The target is a universal stress protein UspA related nucleotide-binding protein from Archaea.

Target sequence: MHLLLCLGPGEPAVDAFDSAVERATEADDDVTVAVFGDSEDRERLTAHARDRLEGVDVPAELRELESDPASRLVELAEEEGVDRIVLSGGERSPLGKIQLSRVAEFVLLNATTTVTLIR

Starting nanobody, numbered sequentially along the chain: QVQLVESGGGLVQAGGSLRLSCAASGSGLRVVIMGWYRQAPGKQRELVAVITNGGGTEYADSVEGRSTISSDNAKNTVYLQLSSLKPEDTAVYYCNAFWEDLDDSRVEDVYWGQGTQVTVSS

All structures and binding changes here are a computer model's predictions, not laboratory observations.

Problem: Identify the impact of T57Q+D109E+Y111G on the binding strength of the starting design, which is the first template.

Solution: Predicted binding strength decreases, so the template stays. In CDR3, E109 keeps the salt bridge to target R84 but loses the hydrogen bond to target T116. G111 has no ring to rest on target T114, and Q57 in CDR2 gives up a faint touch on target K97. Binder D101 also loses its salt bridge to target R23. The trial cannot apportion the cost among the substitutions.

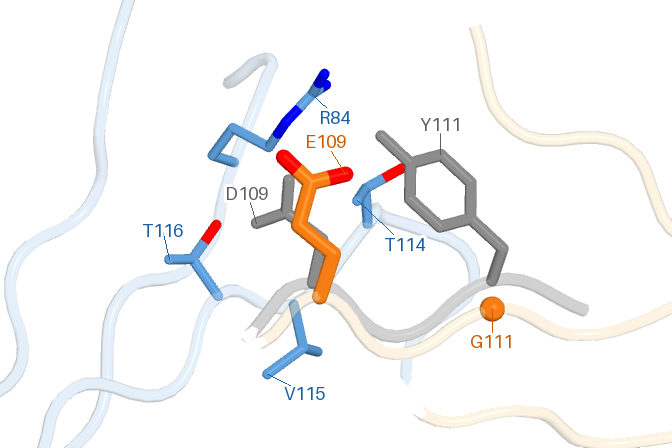
D109E and Y111G near target R84, T114 and T116, with old side chains in gray, new ones in orange and target residues in blue. These views use one predicted model apiece and draw its polar contacts as dashes; the description keeps to bonds found in a majority of the models.

Problem: Could D109P give the binder a tighter hold on the target?

Solution: No, a far looser hold is predicted, and the model finds no reliable bound arrangement. Proline can replace neither the aspartate's salt bridge to target R84 nor its hydrogen bond to target T116. It may also distort a stretch whose neighbors, binder E108 and V110, pair with the backbone of a target strand.

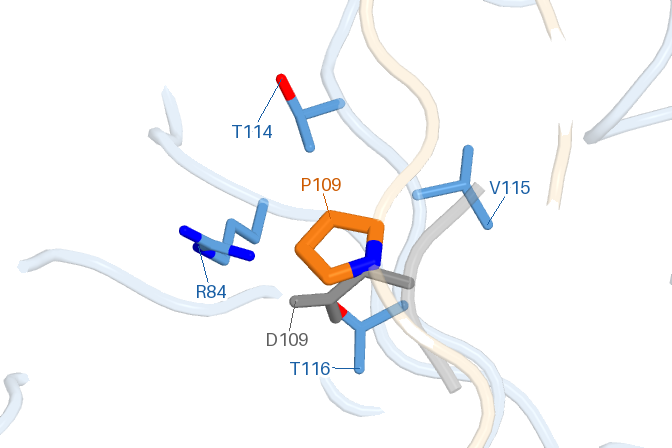
D109P near target R84, V115 and T116.

Problem: Should E108I be avoided?

Solution: No, it boosts predicted binding and enters the template. This CDR3 position trades salt bridges with target R92 and R119 for packing against target I98, while keeping its backbone hydrogen bond to target L117. Elsewhere, binder S105 gains a backbone hydrogen bond to target R119, and binder I33 replaces E58 against target K97. Covering a hydrophobic patch seems to be worth more here than pairing charges.

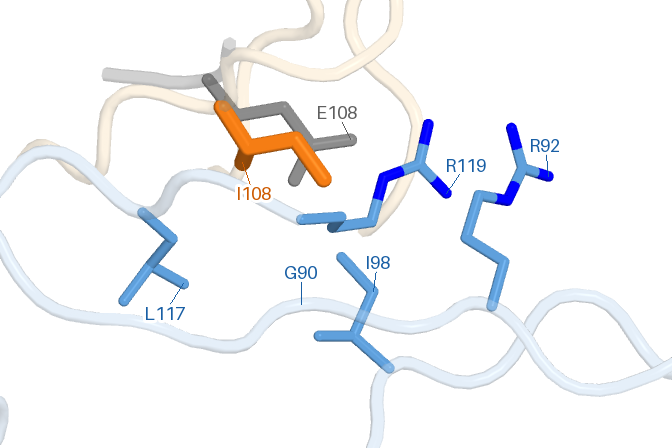
E108I among target R92, I98, L117 and R119.

Problem: Identify the impact of I108G on binding strength.

Solution: Predicted binding strength decreases sharply, and the binder's placement becomes uncertain. Glycine removes the side chain that lay against target I98. Its flexibility probably also makes the backbone pairing with target L117 harder to maintain.

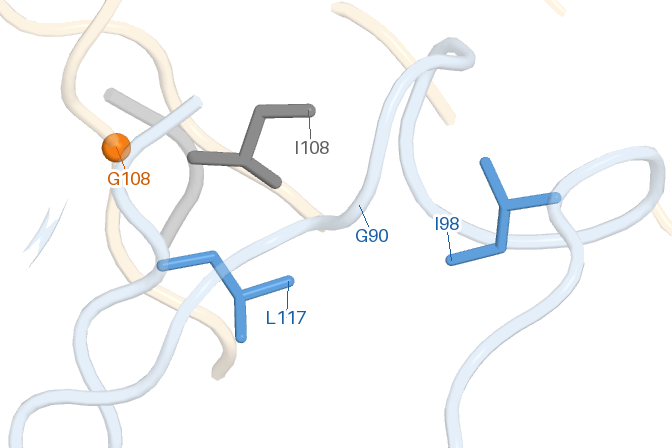
I108G near target G90, I98 and L117.

Problem: Could T57I+V107L+D109G tighten the hold?

Solution: No, the modelled hold is much looser, with no dependable complex to inspect. In the template, T57 only grazes target K97, and V107 lightly touches target R23 and T116 through I118. Losing D109's polar links to target R84 and T116 is a plausible cause, but no substitution is isolated.

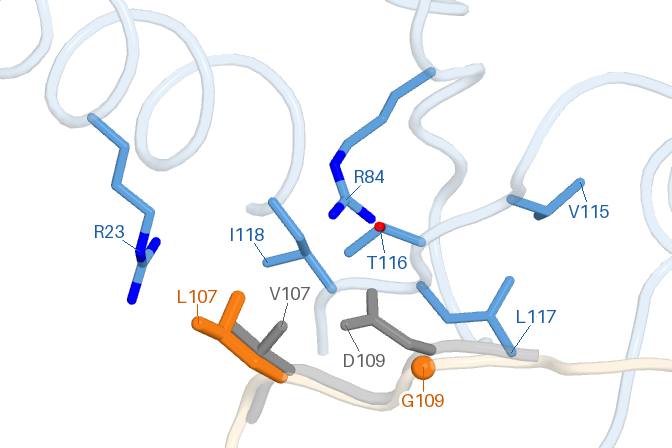
V107L and D109G near target R23, R84, T116 and I118.

Problem: Should D109N be avoided?

Solution: Yes, predicted binding drops. Asparagine still hydrogen-bonds to target T116, but the salt bridge to target R84 becomes a hydrogen bond, and binder W112 loses contact with target L108. Either change may contribute, so this does not establish that the position needs a charge.

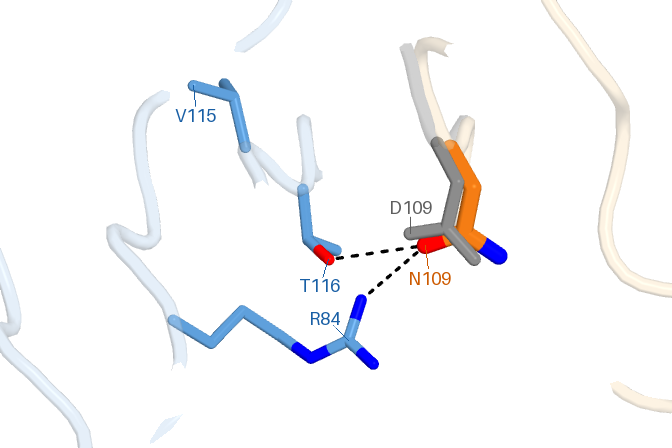
D109N beside target R84 and T116.

Problem: Identify the impact of D104Y on binding strength.

Solution: Computed binding strength decreases greatly. D104 in CDR3 forms a salt bridge with R23 on a target helix, whereas tyrosine merely brushes that arginine. A new hydrogen bond from binder Y111 to target R84 does not compensate, suggesting that the charge pair matters.

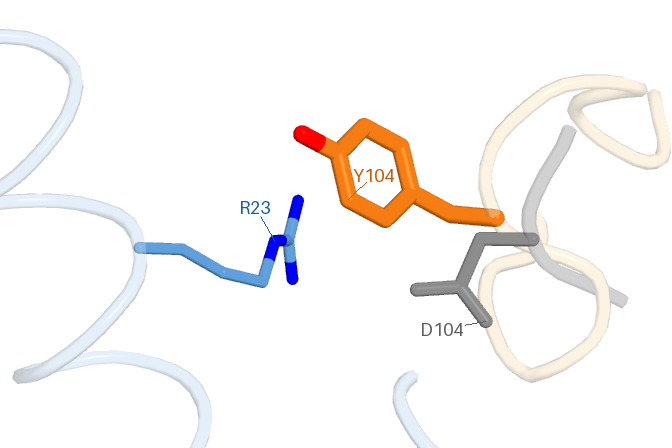
D104Y beside target R23.

Problem: Could D104Q+V110D+Y111F give a tighter hold?

Solution: No, a far looser hold is expected, and the model cannot dock this variant convincingly. Q104 lacks the charge that paired with target R23. D110 puts a charge where valine nestled against target L108 and L117, and F111 removes the hydroxyl from a tyrosine only lightly touching target R84 and T114. The first two look chemically costly, though their effects cannot be separated.

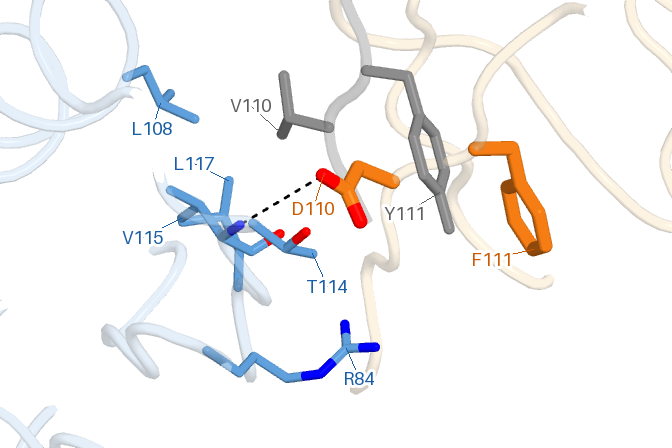
V110D and Y111F near target R84, L108, T114 and L117.

Problem: Should F98I be avoided?

Solution: Yes, predicted binding drops steeply, leaving no trustworthy bound structure. The binder's F98, in CDR3, spans target I98, L108 and L117. Isoleucine is also hydrophobic, but it is smaller and branched, and probably cannot fill the space as the flat ring does.

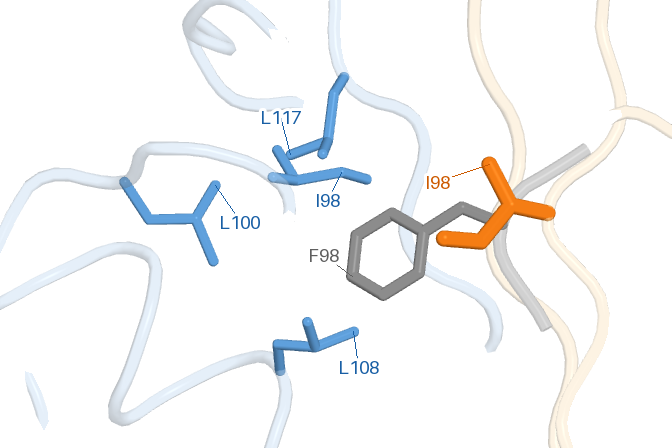
Binder F98I among target I98, L100, L108 and L117.

Problem: Identify the impact of T52E+S105R+R106V on binding strength.

Solution: Predicted binding strength decreases sharply, and the binding geometry is unresolved. In the template, T52 of CDR2 rests on target G96 and K97, S105 and R106 make backbone hydrogen bonds with target R119, and R106 also bonds to target S19. Valine has no polar side chain to offer, and R105 may be repelled by nearby target arginines, but neither idea is tested alone.

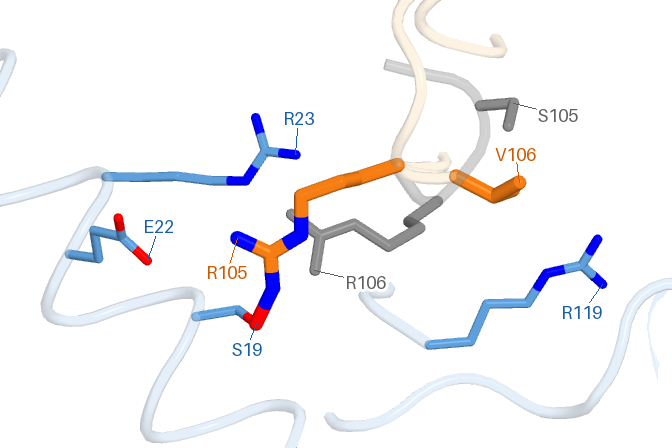
S105R and R106V near target S19, R23 and R119.

Problem: Could E100D tighten the hold?

Solution: No, the computed hold is much looser. The shorter acid in CDR3 forms its salt bridge with target R92 instead of R119, and binder W112 loses contact with target L108. Reach may matter, but these modest contact changes do not explain so large a loss.

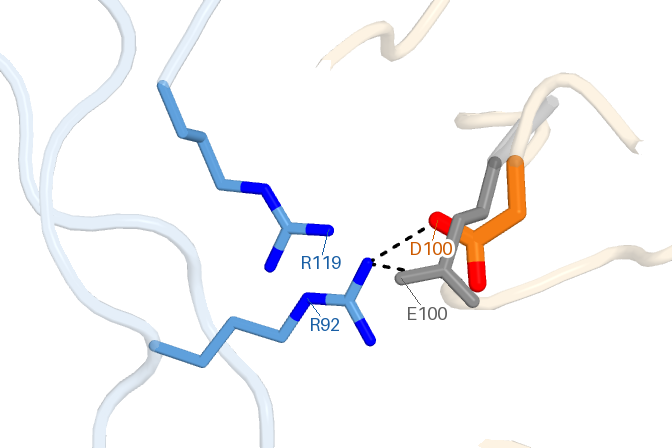
E100D near target R92 and R119.

Problem: Should R106E be avoided?

Solution: Yes, predicted binding drops a long way. The backbone hydrogen bond to target R119 survives, but the bond to target S19 disappears. Binder I108 gains contact with target R119, while binder I33 loses target I98. Arginine's long, hydrogen-donating side chain may suit this spot, even among positive target residues.

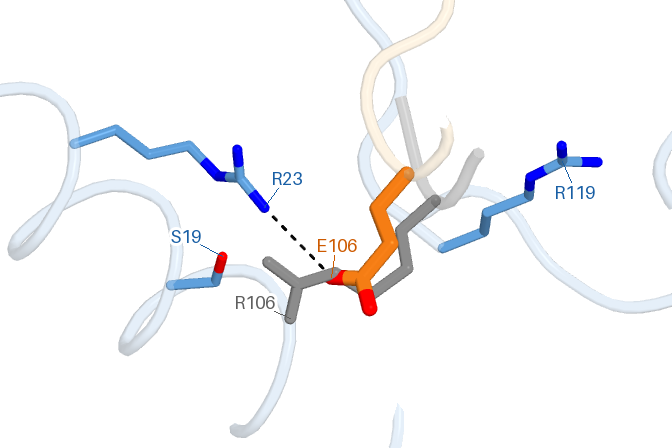
R106E near target S19, R23 and R119.

Problem: Identify the impact of I33Q on binding strength.

Solution: Predicted binding strength increases, and Q33 joins I108 in the template. In CDR1, isoleucine lay against target K97 and I98. Glutamine still packs against target I98 and adds a hydrogen bond to its backbone, while binder E58 regains packing with target K97. The amide probably helps by satisfying an exposed backbone group, which isoleucine's side chain cannot do.

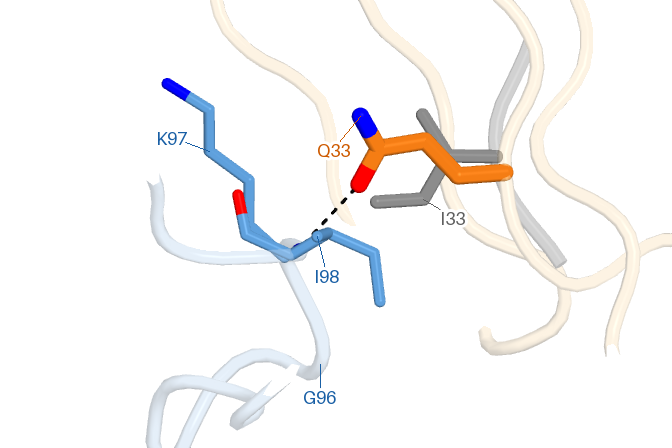
I33Q near target G96, K97 and I98.

Problem: Could V32I give a tighter hold?

Solution: No, the predicted hold stays similar, so V32 remains. The larger CDR1 side chain keeps its contact with target R92 and also reaches target I98, while binder I108 picks up target R119. The extra carbon seems to fit, but added contact need not bring a gain.

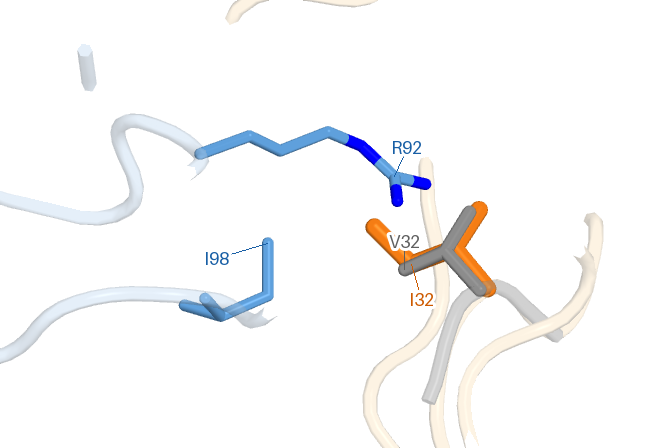
V32I beside target R92 and I98.

Problem: Should T52P+E58D+N96S be avoided?

Solution: Yes, modelled binding drops. P52 still sits against target G96 and K97. The shorter D58 keeps the salt bridge to target K97 but no longer packs against it, and S96 loses a faint touch on target L108. Binder W112 also loses target L109. Several small packing losses may add up, with no single cause identified.

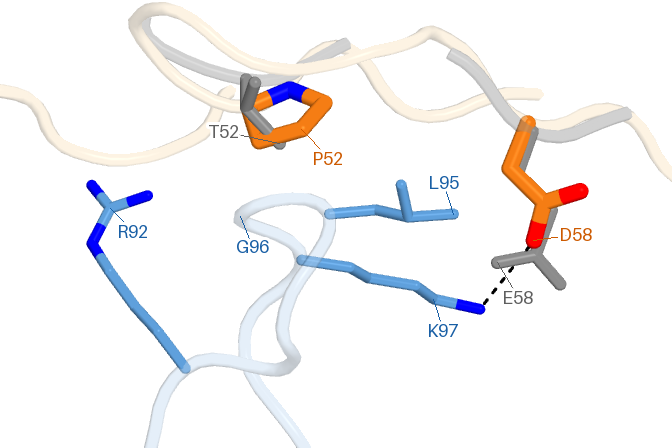
T52P and E58D near target L95, G96 and K97.

Problem: Identify the impact of S105P on binding strength.

Solution: Predicted binding strength is essentially unaffected, and the template keeps S105. Proline preserves the backbone hydrogen bond to target R119, which suggests that this CDR3 contact does not depend on serine's side chain.

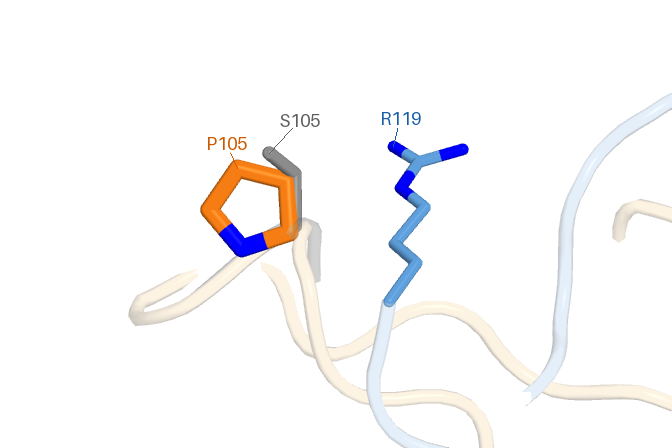
S105P beside target R119.

Problem: Could W99F+D101E+D109H tighten the hold?

Solution: Yes, a tighter hold is predicted, and all three substitutions enter the template. The longer E101 forms a salt bridge with target R23, which D101 was only brushing. H109 gives up the salt bridge to target R84, but hydrogen-bonds to both R84 and T116 and lays its ring against T116. Neither W99 nor F99 makes lasting target contact. Elsewhere, binder I108 regains packing on target I98, while binder F98 loses target L117. The extra reach at 101 and packing at 109 are plausible contributors, but credit belongs to the combination.

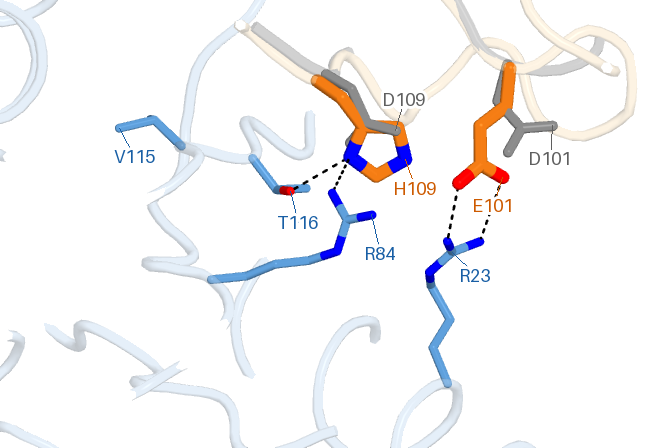
D101E and D109H near target R23, R84 and T116.

The best design overall carries I33Q+W99F+D101E+E108I+D109H. It is predicted to bind far better than the starting design, and its interface is modelled with confidence.

Final sequence: QVQLVESGGGLVQAGGSLRLSCAASGSGLRVVQMGWYRQAPGKQRELVAVITNGGGTEYADSVEGRSTISSDNAKNTVYLQLSSLKPEDTAVYYCNAFFEELDDSRVIHVYWGQGTQVTVSS

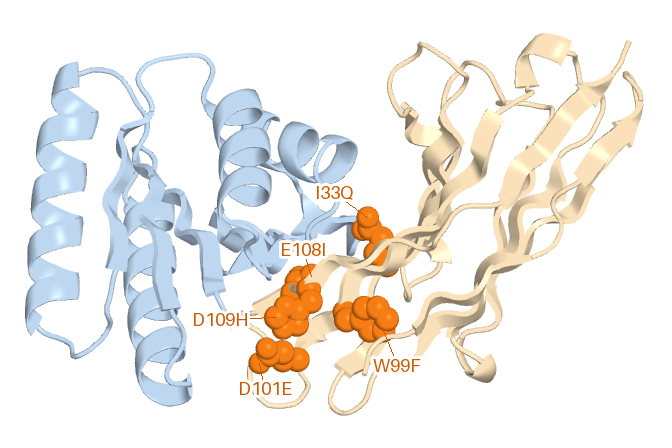
The whole final complex, with the target in pale blue, the binder in pale orange and side chains that differ from the start as orange spheres.

The predictions favor a binder whose CDR3 runs alongside the target's V115 to R119 segment, pairing backbones through binder positions 106, 108 and 110. Hydrophobic side chains cover target I98, L100 and L108: an aromatic ring at binder 98, isoleucine at 108 and valine at 110. Framework Y37 and W112 extend this cover to target L109.

Around that core, the model favors acids at binder 101 and 104 facing target R23, glutamate at 100 near target R92 and R119, and arginine at 106 for target S19. Glutamine at 33 reaches the backbone of target I98, while binder T52 and E58 meet target K97. Binder position 109 appears to suit a side chain that bonds to both target R84 and T116, such as aspartate or, in the final combination, histidine.

The predictions argue against glycine at binder 108, proline or asparagine at 109, isoleucine at 98, aspartate at 100, tyrosine at 104 and charge reversal at 106. V32I and S105P are tolerated without a predicted gain. Although this target surface is rich in arginine, adding or keeping an acid is favored only where its placement suits the site.